Mutations in a minibinder against a Rhodobacterales inner membrane protein

Target sequence: MTMAARQAEFGVKQPYKMSFTSGGLFLNECIDLAASYLETRDWDVTISQLQADGLTSSPKQKSKRRILRELVNRIETLTEDELRFLVERADRQDQALLIWLSFCRAYRLVREFTLEIVQDRYLAYQLDLSTDSFDLFFEHKAEWDDTLASTSASTRVRLRQVVFKTMREVGIISEENRIQSSYLSPQLRALIEATNPADLAVFPGVVIEGGLS

Starting binder sequence: MTAAELAEDIRLLRVYLDYYRELSDYRRNYRAEGPTGSPADQEVAEDVEESLEELEEFIAELKRRIAAQ

Predicted complex (target, then binder):
Amino acid sequence: MTMAARQAEFGVKQPYKMSFTSGGLFLNECIDLAASYLETRDWDVTISQLQADGLTSSPKQKSKRRILRELVNRIETLTEDELRFLVERADRQDQALLIWLSFCRAYRLVREFTLEIVQDRYLAYQLDLSTDSFDLFFEHKAEWDDTLASTSASTRVRLRQVVFKTMREVGIISEENRIQSSYLSPQLRALIEATNPADLAVFPGVVIEGGLS
Amino acid sequence: MTAAELAEDIRLLRVYLDYYRELSDYRRNYRAEGPTGSPADQEVAEDVEESLEELEEFIAELKRRIAAQ
């Protein structure tokens, strides 16, 4: 259980953080960070090691400390068992889904858009997900939050672009912005249910069975 | 390099140029809105500038690889 997830459980809403604009899922970088963390058990040491290694690699694999910190903000929301699964057992699709979950855990704006708009539209059979849906969602949330209200139009567009790009990379939406159901392997599903079954709601079309007990 | 590798480099270059254009549009619009966004706007602007720097490096490398053919 991460600090961010624990704060949400206490009913104190986490502030809206919007420093997720580096653009995308960063699948390989997240896996590299997780693998190093499982050895160091310290995120700051992990960032420093990957930053040092990046100094000798190709430009594509260089990672600025800022980008690495943004990715750690996401994946530090994963439990140790989730990190081990990510590195040791998950196939490419399960890796993307788990990292998507970490993104939703770490960033309230992403989580709320996913739960309140994407999942709601999927259940209503309104599979097209227009960028206007995000803009309207943002405006509604901004009525109740000063940080969102003070966010400029250009920044709102950038945040929207990152969210939609990340959803496409995971497969939450198609390249044509149509909401798609997710398939979690039995292993991934069981892992998430053991941690918090409510987290399954960030995946369109995944049934939450814990409500029966 | 092989013909398949060259085709992939050309494809990637187009992808990175499209992304570079997207981020450049953000930067132009942000600057046109005037000084002093919120702290969140400033964080986003910094992240975009870093991404543009990385893309410039990737684009230059791809152009160099393609030109060497």

The target was an inner membrane protein from Rhodobacterales, possibly one domain of it, and the binder had 69 residues. All structures and outcomes here were computed, and none was measured in an assay. The site was largely polar, with serines and threonines alongside target Arg66 and Arg158. The binder's first helix met target Ser152, Ser154, Thr155 and Arg158, its loop lay against target Ser150, and its second helix extended past target Thr21 and Arg66 to Pro59. Each mutant was made from the running best, initially the starting binder, and compared with it.

Glu43 to Asp shortened a second-helix residue that grazed target Ser19. The mutant ranked about level and was not kept. Asp43 made no lasting contact, while binder Phe58 gained one with target Lys62. The original contact was probably too marginal to matter.

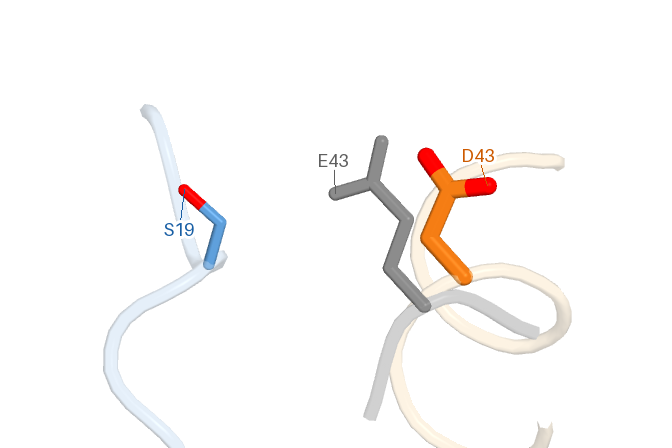
Binder Glu43 to Asp near target Ser19, with the old side chain gray, the new one orange and the target blue. Each close-up shows one of several predicted models, with close polar atoms joined by dashes; a bond that most other predictions lack is treated as absent in the text.

Glu22 to Arg, Tyr26 to Met and Glu57 to Asp came together. In the first helix, Glu22 had brushed target Arg158 and Gln161, while Tyr26 lay against target Ser154, Thr155 and Arg158 and hydrogen-bonded to the threonine. Glu57, in the second helix, had just reached target Pro59. The mutant came out behind in the prediction and was dropped. It could not be placed reliably on the target, so its contacts were unknown. Losing the tyrosine or bringing a positive charge near target Arg158 may have contributed.

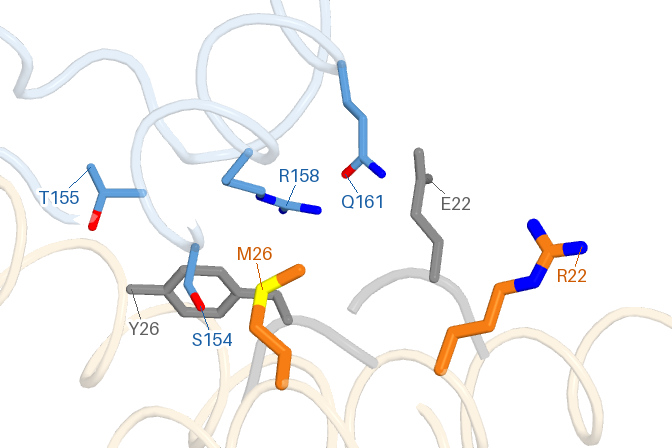
Binder Tyr26 to Met and Glu22 to Arg, with target Ser154, Thr155, Arg158 and Gln161.

Ala40 to Val enlarged a second-helix residue in faint contact with target Met18. By the model, this mutant was more likely to bind, and it became the running best. Val40 rested against the methionine, suggesting that the branched side chain supplied useful hydrophobic contact. Binder Glu43 also settled against target Ser19, although binder Arg65 approached the like-charged target Lys60.

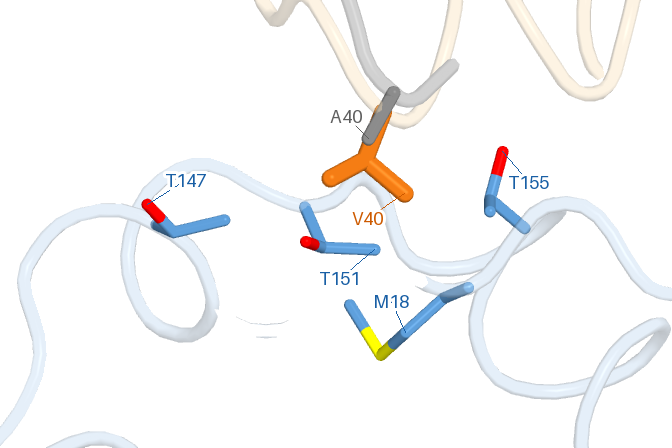
Binder Ala40 to Val, with target Met18, Thr147, Thr151 and Thr155.

Asp47 to Asn, Glu54 to Asp and Phe58 to Glu all fell in the second helix. Asp47 had formed a salt bridge with target Arg66 but sat near target Glu70, while Glu54 and Phe58 had touched target Lys64 and Lys62, respectively. The mutant ranked higher, and all three mutations were carried forward. Asn47 hydrogen-bonded to target Thr21 and made a backbone hydrogen bond with target Arg66. Asp54 stayed against target Lys64, which Glu58 only skimmed. The neutral amide plausibly relieved repulsion from target Glu70, but no mutation was tested alone.

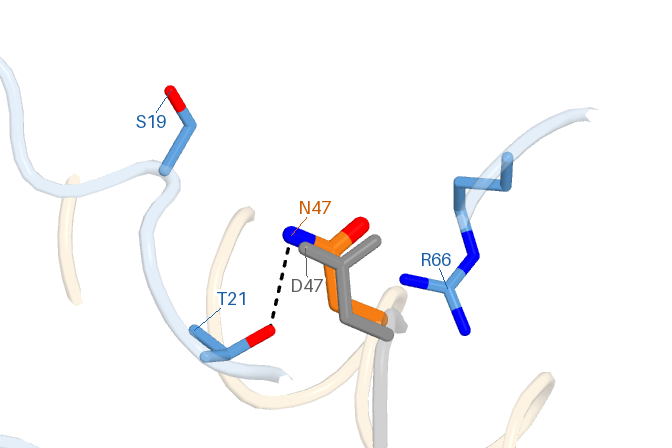
Binder Asp47 to Asn, with target Ser19, Thr21 and Arg66.

Leu23 to Gln changed a first-helix residue lying against target Arg158. The prediction was essentially unchanged, and leucine stayed. Gln23 kept the contact, suggesting that either side chain could support the arginine. Elsewhere, binder Glu22 gained a salt bridge with target Lys165, and binder Asp41 lost contact with target Thr151.

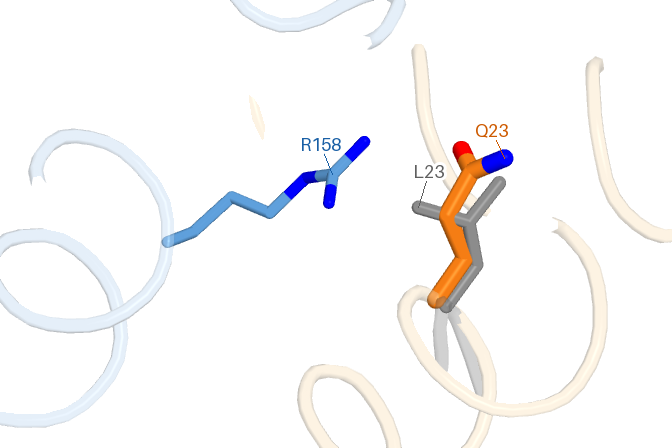
Binder Leu23 to Gln beside target Arg158.

Val40 to Ala trimmed the side chain resting on target Met18. This mutant ranked lower, so valine was retained. Ala40 scarcely reached the methionine, and binder Leu23 and Tyr26 lost their respective contacts with target Arg158 and Thr155, although binder Tyr19 gained a hydrogen bond to the backbone of target Ser22. The reversal supported the inference that position 40 benefited from nonpolar bulk.

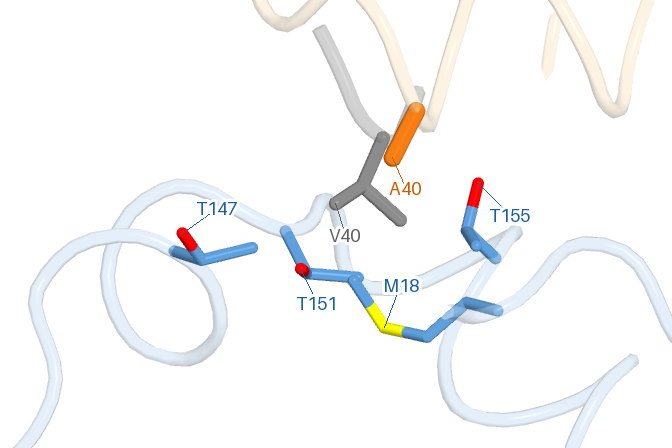
Binder Val40 to Ala, with target Met18, Thr147, Thr151 and Thr155.

Glu22 to Tyr, Ser38 to Tyr and Glu43 to Leu were combined. In the running best, Glu22 formed a salt bridge with target Arg158, loop residue Ser38 touched target Ser150, and Glu43 touched target Ser19. The mutant came out far behind in the prediction and was discarded. Tyr38 and Leu43 kept their partners, but Tyr22 had no stable one. The binder shifted, losing contacts with target Thr155, Arg66 and Lys64 while gaining a hydrogen bond to target Ser63. The broken salt bridge was one possible cause, inseparable here from the other changes.

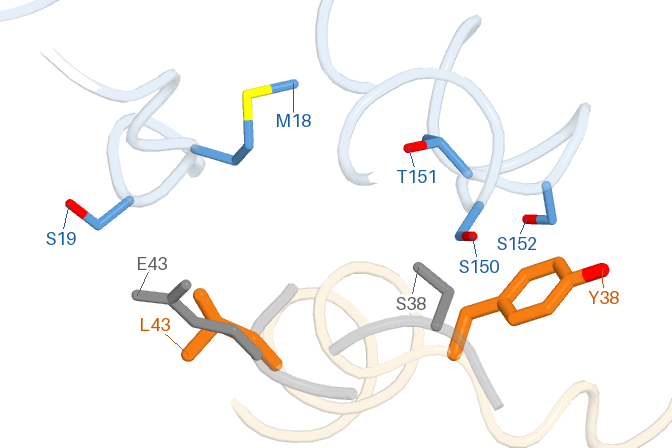
Binder Ser38 to Tyr and Glu43 to Leu, with target Met18, Ser19, Ser150, Thr151 and Ser152.

Glu33 to Tyr replaced a first-helix residue that hydrogen-bonded to target Ser152 and to both the side chain and backbone of target Ser154. The model rated this mutant far less likely to bind, and it was rejected. Tyr33 held no persistent contact, and binder Tyr26 and Asp41 lost their packing with target Thr155 and Thr151, respectively. A bulky phenol apparently could not replace a carboxylate accepting several hydrogen bonds at once.

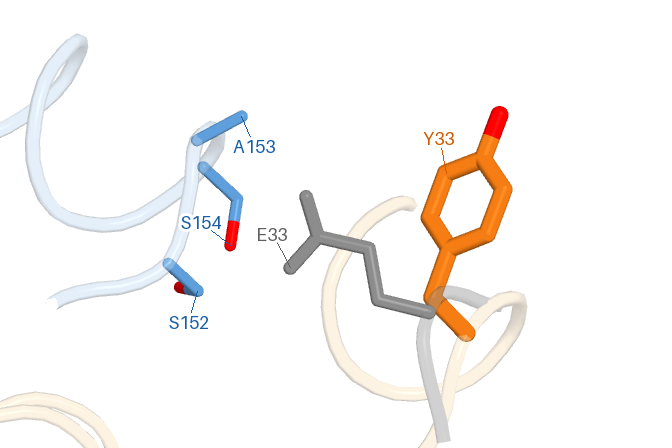
Binder Glu33 to Tyr, with target Ser152, Ala153 and Ser154.

Ser51 to Asp altered a second-helix residue hydrogen-bonded to target Arg66. The mutant came out ahead in the prediction and became the running best. Asp51 formed a salt bridge with that arginine and a hydrogen bond to target Ser22, and binder Glu22 gained contact with target Gln161. The added charge pairing probably helped outweigh the loss of contact between binder Tyr26 and target Thr155.

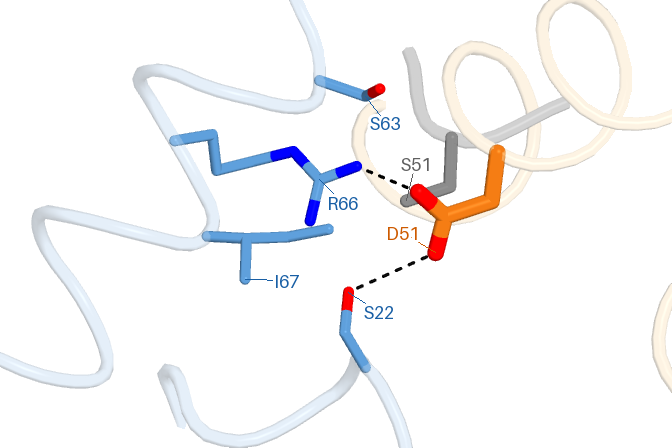
Binder Ser51 to Asp, with target Ser22, Ser63, Arg66 and Ile67.

Ser38 to Thr added a methyl group to the loop residue touching target Ser150. It ranked lower and was set aside. Thr38 touched the same serine, so the contacts did not explain the result.

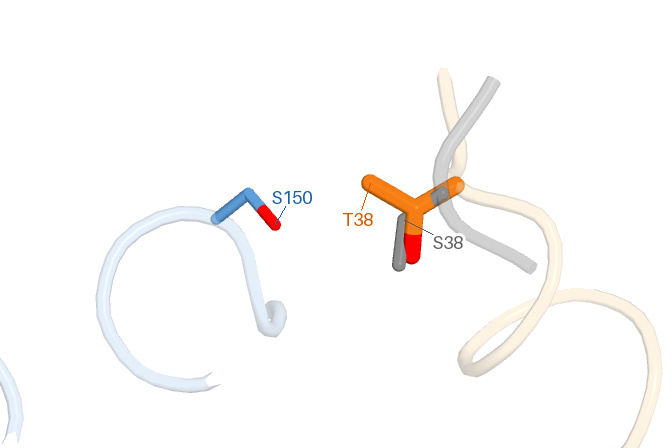
Binder Ser38 to Thr beside target Ser150.

Glu22 to Trp replaced the acid that paired with target Arg158 and leaned on target Gln161. The mutant ranked far lower, and glutamate stayed. Trp22 kept only the glutamine contact. Binder Leu23 parted from target Arg158, and hydrogen bonds to target Thr21 and Ser22 disappeared, though one to target Ser63 formed. Losing the salt bridge may have loosened the wider interface.

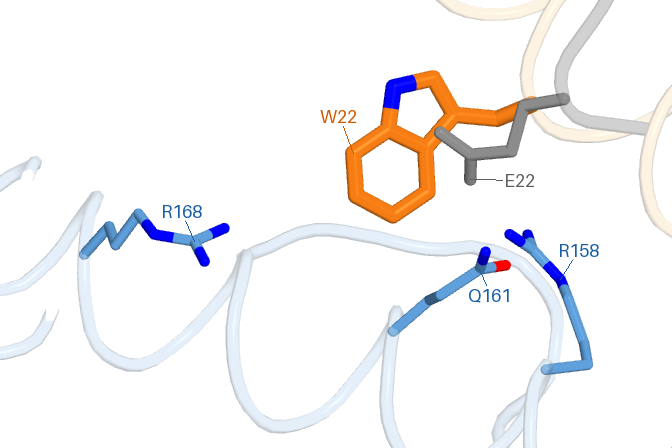
Binder Glu22 to Trp, with target Arg158, Gln161 and Arg168.

Gly37 to Asp changed a loop residue with no consistent target contact. This mutant was more likely to bind, by the model, and was carried forward. Asp37 had no consistent contact either, leaving the gain unexplained. Reduced loop flexibility was one possibility.

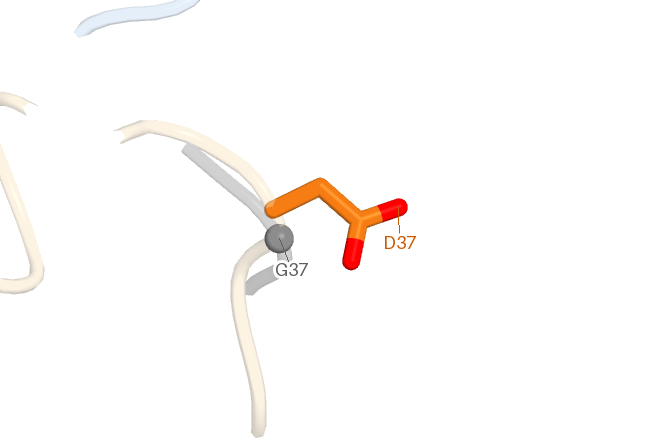
Binder Gly37 to Asp, with no target residue near enough to be drawn.

Glu22 to Tyr, now made alone, again replaced the partner of target Arg158 and Gln161. The prediction put it far behind, and it was not kept. Tyr22 still touched the glutamine, and the salt bridge was the only contact lost. Together with the tryptophan result, this pointed to a need for negative charge at this position.

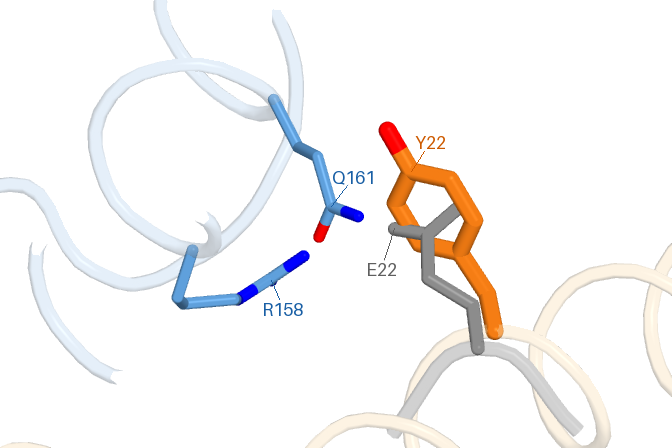
Binder Glu22 to Tyr, with target Arg158 and Gln161.

Asn29 to Ala removed an amide from the first helix, where it had brushed target Ser154. The mutant roughly tied with the running best, which stayed in place. Ala29 made similarly faint contact, so the amide probably contributed little.

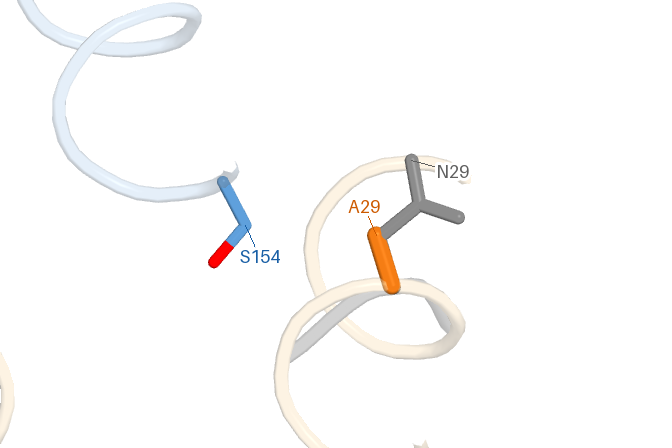
Binder Asn29 to Ala near target Ser154.

Tyr19 to Arg exchanged a first-helix residue hydrogen-bonded to target Arg158. By the model, the mutant was less likely to bind, and tyrosine was retained. Arg19 lost that bond and only grazed target Ser22, which lost its hydrogen bond with binder Asp51. A positive side chain was presumably a poor neighbour for the target arginine.

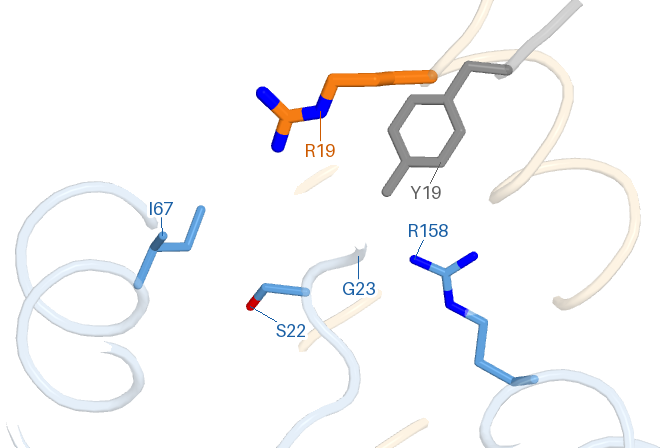
Binder Tyr19 to Arg, with target Ser22, Gly23, Ile67 and Arg158.

The best design overall carried Gly37 to Asp, Ala40 to Val, Asp47 to Asn, Ser51 to Asp, Glu54 to Asp and Phe58 to Glu. It ranked far higher than the starting binder, and its interface was predicted with confidence.

Final binder sequence: MTAAELAEDIRLLRVYLDYYRELSDYRRNYRAEGPTDSPVDQEVAENVEEDLEDLEEEIAELKRRIAAQ

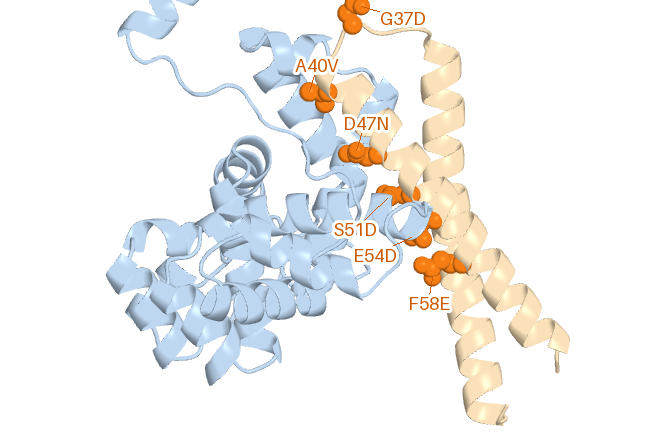
The final complex, with the target pale blue, the binder pale orange and side chains that differ from the start as orange spheres.

The predictions favored a binder that met both central target arginines with acids. Binder Glu22 paired with target Arg158, which was further surrounded by a hydrogen bond from binder Tyr19 and packing from binder Leu23, Tyr26 and Val44. Binder Glu50 and Asp51 paired with target Arg66, alongside a neutral amide at position 47 whose separate benefit remained uncertain. Binder carboxylates at positions 33 and 41 hydrogen-bonded to the target stretch from Ser152 to Thr155. Valine was preferred to alanine at position 40, against target Met18, and the binder loop did best with Asp37 and a small Ser38.

Binder positions 23, 29 and 43 tolerated the single mutations tried. The predictions argued against aromatic replacements for binder Glu22 or Glu33, arginine at position 19, a larger residue at 38, and shrinking Val40.